# A nanobody against a Bacteroidota RNA methyltransferase, edit by edit

The surface this nanobody covers on its target, an RNA methyltransferase from Bacteroidota, is a loop and a neighbouring strand. It offers a mix of hydrophobic side chains, exposed backbone and charged groups.

Target sequence: MRKLRTSELNRLTVEEYKNATQLPIAVVMDNVRSLNNVGSVFRTSDALKVEKIILCGITATPPNKEIHKTALGAEESVDWSYSENTEEAVRALQNEGWTVCCLEQVENSTSLLDFAPENGQKIAIVLGNEVKGVQQKVIDISDACIEIPQYGTKHSFNVSVSAGIVLWELFRKML

Starting nanobody: EVQLVESGGGVVQPGGSLRLSCVASRIDISDYVMAWYRQTPGNQRDWLATIFSDGNTHYADSVKGRFTVSRDNAKNTVYLQMNSLRPEDTALYYCRDRYDDYWGQGTLVTVSS

Predicted complex (target, then binder):
Amino acid sequence: MRKLRTSELNRLTVEEYKNATQLPIAVVMDNVRSLNNVGSVFRTSDALKVEKIILCGITATPPNKEIHKTALGAEESVDWSYSENTEEAVRALQNEGWTVCCLEQVENSTSLLDFAPENGQKIAIVLGNEVKGVQQKVIDISDACIEIPQYGTKHSFNVSVSAGIVLWELFRKML
Amino acid sequence: EVQLVESGGGVVQPGGSLRLSCVASRIDISDYVMAWYRQTPGNQRDWLATIFSDGNTHYADSVKGRFTVSRDNAKNTVYLQMNSLRPEDTALYYCRDRYDDYWGQGTLVTVSS
Repeated sequence: MRKLRTSELNRLTVEEYKNATQLPIAVVMDNVRSLNNVGSVFRTSDALKVEKIILCGITATPPNKEIHKTALGAEESVDWSYSENTEEAVRALQNEGWTVCCLEQVENSTSLLDFAPENGQKIAIVLGNEVKGVQQKVIDISDACIEIPQYGTKHSFNVSVSAGIVLWELFRKML
Repeated sequence: EVQLVESGGGVVQPGGSLRLSCVASRIDISDYVMAWYRQTPGNQRDWLATIFSDGNTHYADSVKGRFTVSRDNAKNTVYLQMNSLRPEDTALYYCRDRYDDYWGQGTLVTVSS
């Protein structure tokens, strides 16, 4: 087995990405504090052709050098917008036909293993604050909550790791 | 514990300008996300503008191009420059610390001939 060179990977340019068909997946970042987490979510979203990211409240936005360090330019290919109020962002998505799912450990959550998107369903995933999680008032208006099963000693994954797991699973299920 | 004090409100004619100030204590605004809101009687507070610690700013559509949020970290102060004022801009204007969700007391802006 030979390790491939970067020149052999056939990656899209930013312009080619913008002209390509994205998956019907959106990410809402509910008051995410870490710039590294924001940038990592951009990078994963670029890799999986996520349609858009909505940065809410205290979530920092591009242009930002610390976001760039982990996004590596993905913040220029993936569409994004800012909304001061996460509830308003969720309602706007619902009015546009998006099913909004919080990534959170709540009563009556759906295991990610059992989550089954319908053909052509538009799914928005809400990621929460690193300490506080997704705001309860955002959970209350969302269509569902998805939980990633955990069997170890820790209570939760890192936000960007959780995003990677959920986005890959949705990508796989929508193929 | 956190205290935000707005000032600079007053009476101004349509088309006029005002600059509001928000002086913070017990926090260092250089590390904070600060926002401006306004409220008319009987209505909820409307978001106007947000300024991030990196200098990025975002505006509500109703004020974009007319209002500018800025800060002076040495004075621990956030500003709202309001230009081309209209009668519908008449409101009580609030500063907000978005991390701890503290509000100032508000400063009244009246736009009338």

The structures, and every verdict on whether an edit helps, hurts or leaves binding alone, are computed rather than measured. Residues are numbered sequentially along each chain, not by an antibody scheme.

## The CDR2 and CDR3 contacts

Carrying H58Q in CDR2, the binder is predicted to bind worse than the starting design. The histidine hydrogen-bonds to target T61 and packs against both T61 and Y82. Glutamine keeps the bond and the Y82 contact but loses the packing on T61, which suggests that the ring contributes shape as well as polarity.

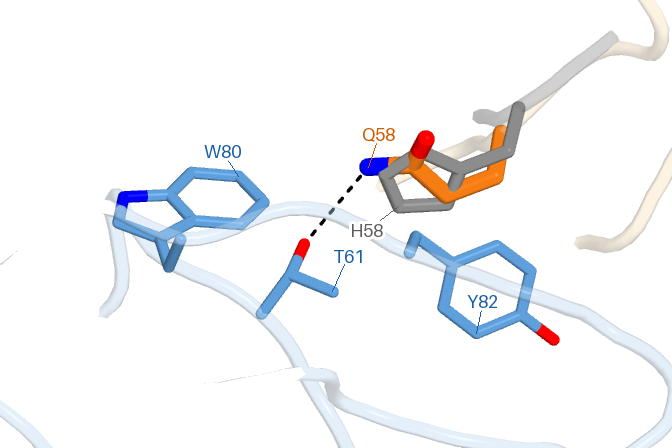
H58Q beside target T61, W80 and Y82, with the old side chain gray, the new one orange and target residues blue. In every panel, a dashed line is a polar contact in that particular model; the discussion ignores those that don't recur across predictions.

The design with Y99T in CDR3 is a stronger predicted hit than the start. Tyrosine lies against target R33 and I58, whereas threonine only grazes I58, so the contacts do not explain the gain. Y99T is carried forward.

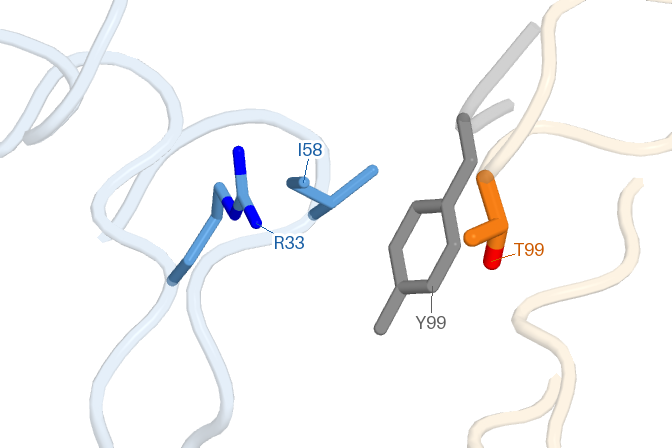
Y99T with target R33 and I58.

## CDR2 along the target loop and strand

Predicted binding with N56M worsens sharply against the best design so far. The asparagine hydrogen-bonds to the backbone of target T61 and P63, while methionine merely rests on P63. Exposed backbone needs polar partners, and a greasy side chain probably leaves it unsatisfied.

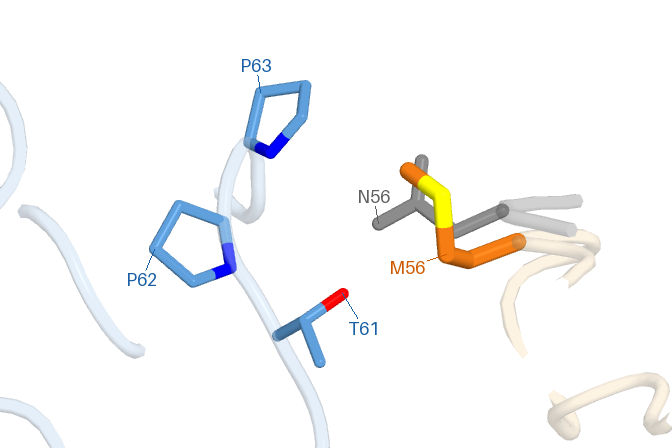
N56M with target T61, P62 and P63.

With H58N in place, the binder is predicted to fall far short of the best design so far. Here the histidine bonds to target T61 and packs against T61, W80 and Y82. Asparagine may be too short to do the same, but this design cannot be placed reliably on the target, so its contacts are unknown.

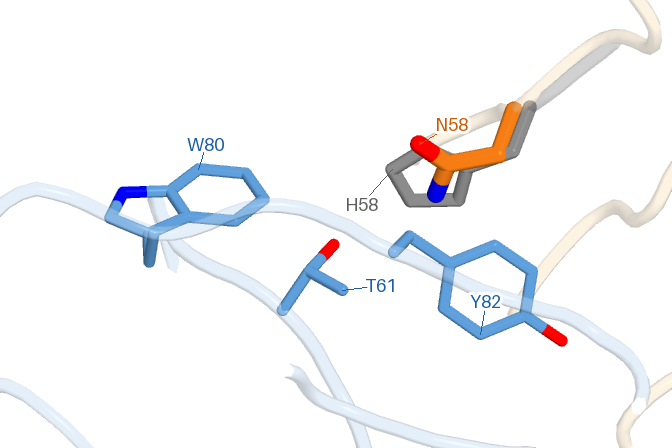
H58N with target T61, W80 and Y82.

The binder bearing S53P is predicted to outperform the best design so far. Neither serine nor proline makes lasting contact with the target. Proline restricts the backbone and might steady CDR2, though the contacts cannot show that. S53P is kept alongside Y99T.

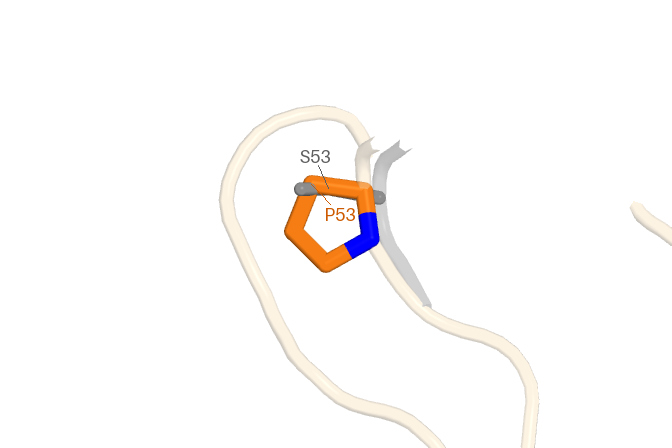
S53P, with no target residue near enough to draw.

Carrying F52I, the binder is badly impaired in predicted binding relative to the best design so far. The phenylalanine ring spans target I58, T59 and A60 in the loop and Y82 on the strand. Isoleucine retains only A60. Hydrophobicity alone seems insufficient where a broad, flat ring can cover both elements.

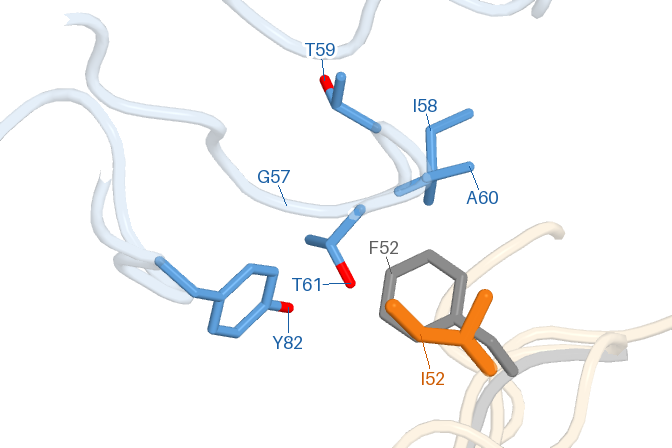
F52I with target I58, T59, A60 and Y82.

The design with T50Y is a far weaker predicted hit than the best so far. The small threonine sits just within reach of target Y82 and E84, and the tyrosine version yields no trustworthy bound arrangement. A large ring may simply not fit there.

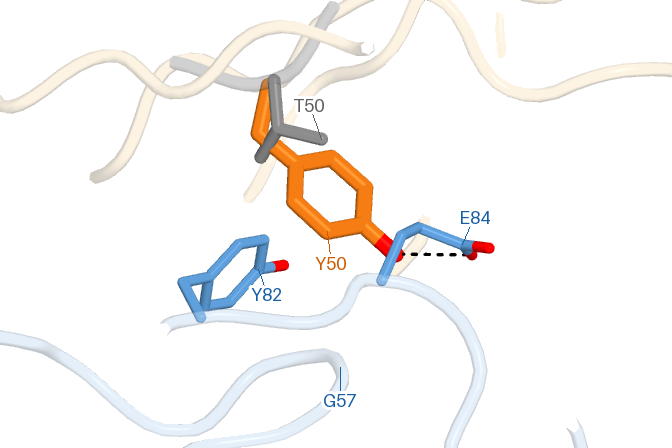
T50Y with target G57, Y82 and E84.

Predicted binding with H58R worsens compared with the best design so far. Arginine keeps the hydrogen bond to target T61, adds one to the P62 backbone, and lies against W80 and Y82. Like glutamine, however, it loses histidine's packing on T61, and the extra bond apparently does not compensate.

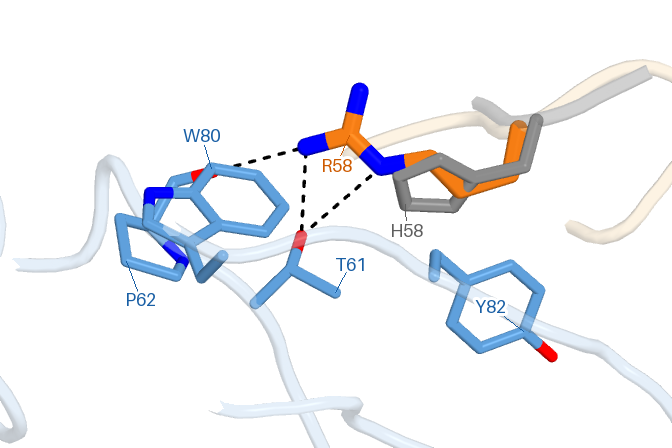
H58R with target T61, P62, W80 and Y82.

## CDR1 and CDR2 at the target loop

With V33L in place in CDR1, the binder is expected to underperform the best design so far by a wide margin. Both side chains pack against target I58, but binder R98 loses its hydrogen bond to the backbone of target E84. The longer leucine may be nudging its neighbours out of position.

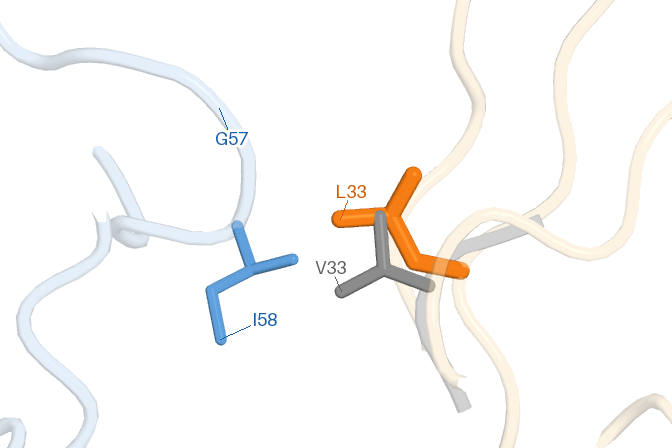
V33L with target G57 and I58.

The binder bearing H58S is predicted to perform far below the best design so far. Serine still touches target Y82 but loses both the bond and the packing with T61, and binder F52 slips off target T59. Glutamine and arginine, which keep the T61 bond, cost less, so reaching that residue probably matters.

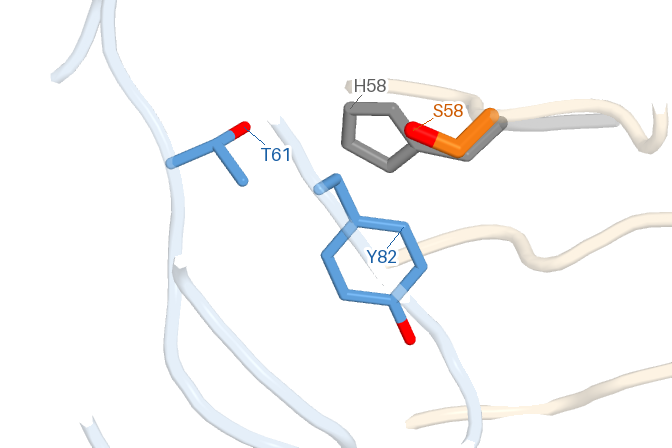
H58S with target T61 and Y82.

## CDR3 and the neighbouring loops

Carrying S30I, Y32D, R98L and T99D, the binder is heavily impaired in modelled binding relative to the best design so far. Binder R98 packs against target I58 and holds E84 through a salt bridge and a backbone hydrogen bond, whereas leucine only brushes that area. Binder D99 gains a salt bridge to target R33 and T50 gains packing on target Y82, while positions 30 and 32 stay out of steady contact. The new contacts do not rescue the design, and no single edit can be blamed.

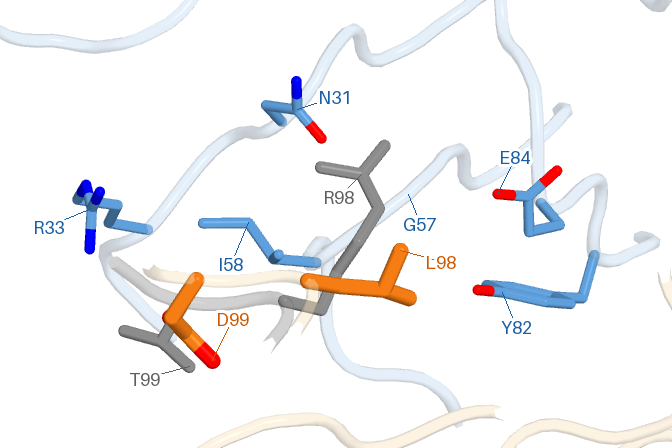
R98L and T99D with target R33, G57, I58, Y82 and E84.

The design with V33I, D54E, R96H and R98K is a much weaker predicted hit than the best so far. Binder I33 still packs against target I58, but E54 loses the aspartate's hydrogen bond to target N64, and H96 loses the arginine's salt bridge to target E84. K98 keeps its bridge to E84 while giving up the backbone bond and the I58 contact. Binder W47 and T50 gain hydrogen bonds to E84. The losses plausibly outweigh these gains, though their shares cannot be separated.

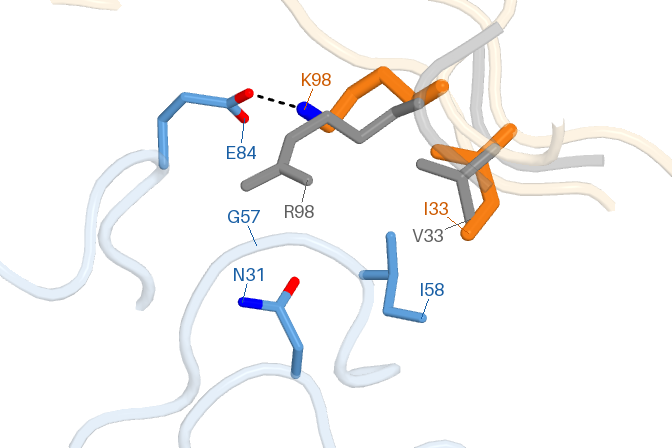
R98K and V33I with target G57, I58 and E84.

Predicted binding with D28S, Y32D, R98M and D100N improves on the best design so far. Methionine trades the arginine's contacts with target I58 and E84 for packing on G57, and binder T50 now hydrogen-bonds to and packs against target Y82. Binder positions 28, 32 and 100 have no stable contact before or after. A salt bridge from position 98 is evidently dispensable in this setting, but the credit belongs to the group, and all four edits are carried forward.

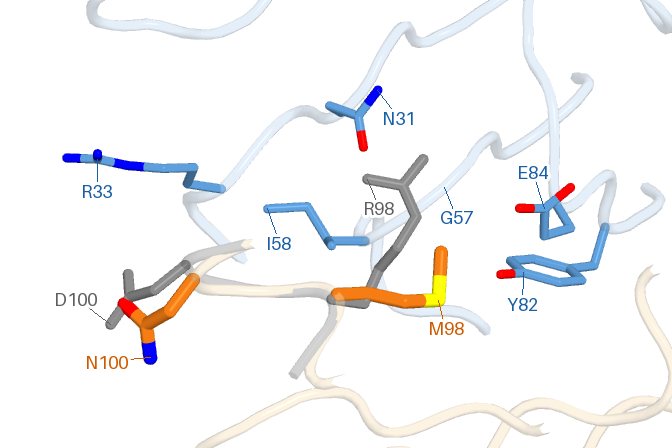
R98M and D100N with target G57, I58, Y82 and E84.

With F52W, D54I, N56T and R96S in place, the binder is predicted to trail the best design so far by a long way. Tryptophan preserves the phenylalanine's packing and adds a hydrogen bond to the backbone of target I58. However, binder I54 and T56 only skim the loop where their predecessors made hydrogen bonds, and S96 loses the salt bridge to target E84. These polar losses are a likely cause, and the effect of tryptophan alone remains unknown.

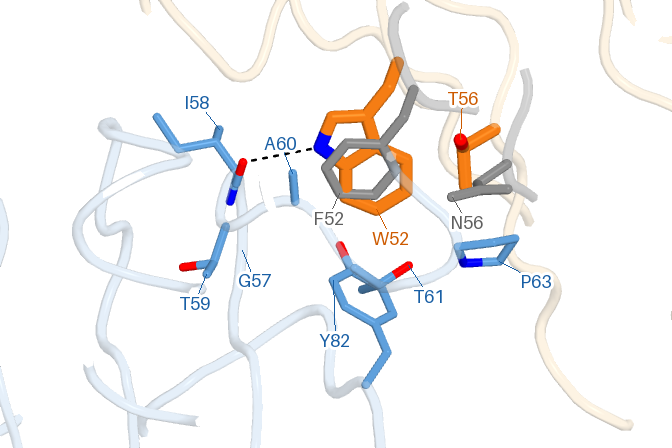
F52W and N56T with target I58, T59, A60, T61, P63 and Y82.

## The rim of the interface

The binder bearing S30E, D32L, P53S and N100D is predicted to perform about like the best design so far. None of these positions engages the target steadily in either version, and the edits are not kept. Since the set undoes S53P, the proline's earlier benefit may depend on context or be offset by the other edits.

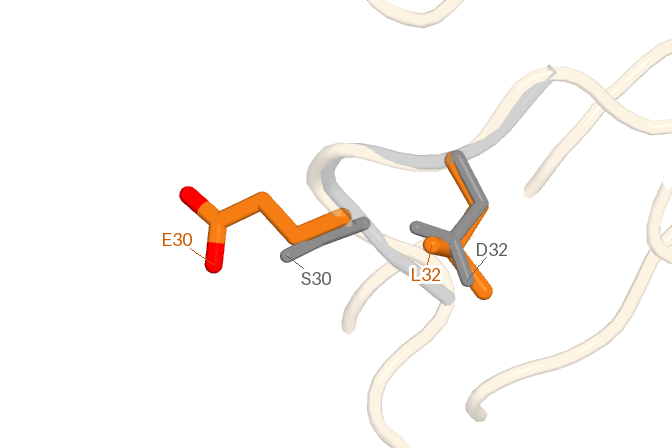
S30E and D32L, with no target residue near enough to draw.

Carrying G55L, the binder is essentially unchanged in predicted binding from the best design so far. Neither residue settles against the target, which probably explains why the added bulk is tolerated between binder D54 and N56. Glycine stays.

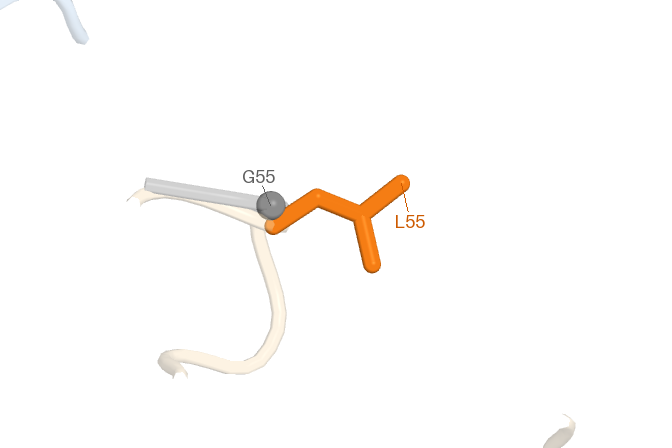
G55L, with no target residue within drawing range.

The design with T99V is predicted to be a comparable hit to the best so far. Threonine and valine have similar shapes and both only graze target I58, so the hydroxyl seems to matter little. Threonine is retained.

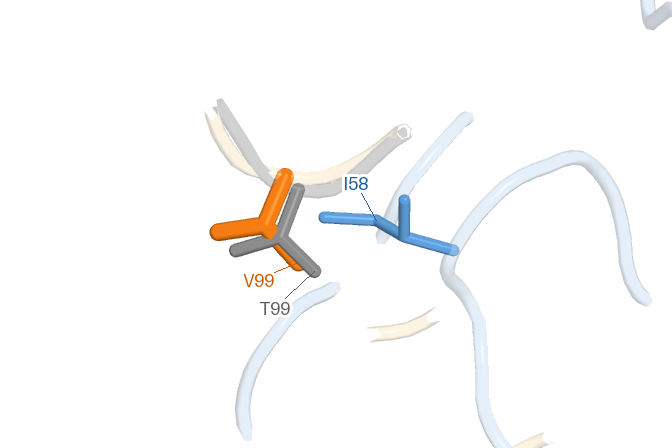
T99V with target I58.

## The interface as a whole

The best design overall carries D28S, Y32D, S53P, R98M, Y99T and D100N. It is predicted to bind far better than the start, and its interface is modelled with confidence.

Final nanobody: EVQLVESGGGVVQPGGSLRLSCVASRISISDDVMAWYRQTPGNQRDWLATIFPDGNTHYADSVKGRFTVSRDNAKNTVYLQMNSLRPEDTALYYCRDMTNDYWGQGTLVTVSS

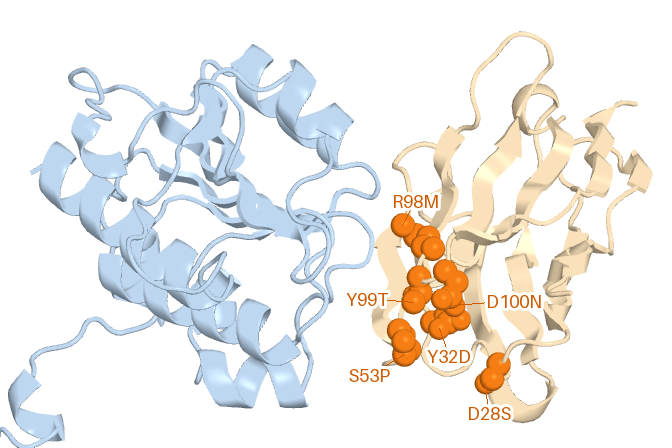
The final complex, with the target pale blue, the binder pale orange and side chains that differ from the start as orange spheres.

Against this target, the predictions favor an interface built around CDR2. Binder F52 supplies an aromatic ring across target I58, T59, A60 and Y82, and binder H58 combines a hydrogen bond to target T61 with ring packing. Short polar side chains suit the rest of the loop, with binder N56 on the backbone of target T61 and P63, and binder D54 on target N64. Compact residues are favored at binder V33, against target I58, and T50, against target Y82.

Target E84 is met by a salt bridge from binder R96, a hydrogen bond from framework Y37 and packing from framework W47, although none of these is edited on its own. In CDR3, the predictions accept methionine at 98 with its companion edits and favor a small threonine or valine at 99. They disfavor replacing binder H58, losing the ring at 52, adding bulk at 33 or 50, and trading the hydrogen bonds to the target loop for hydrophobic contact.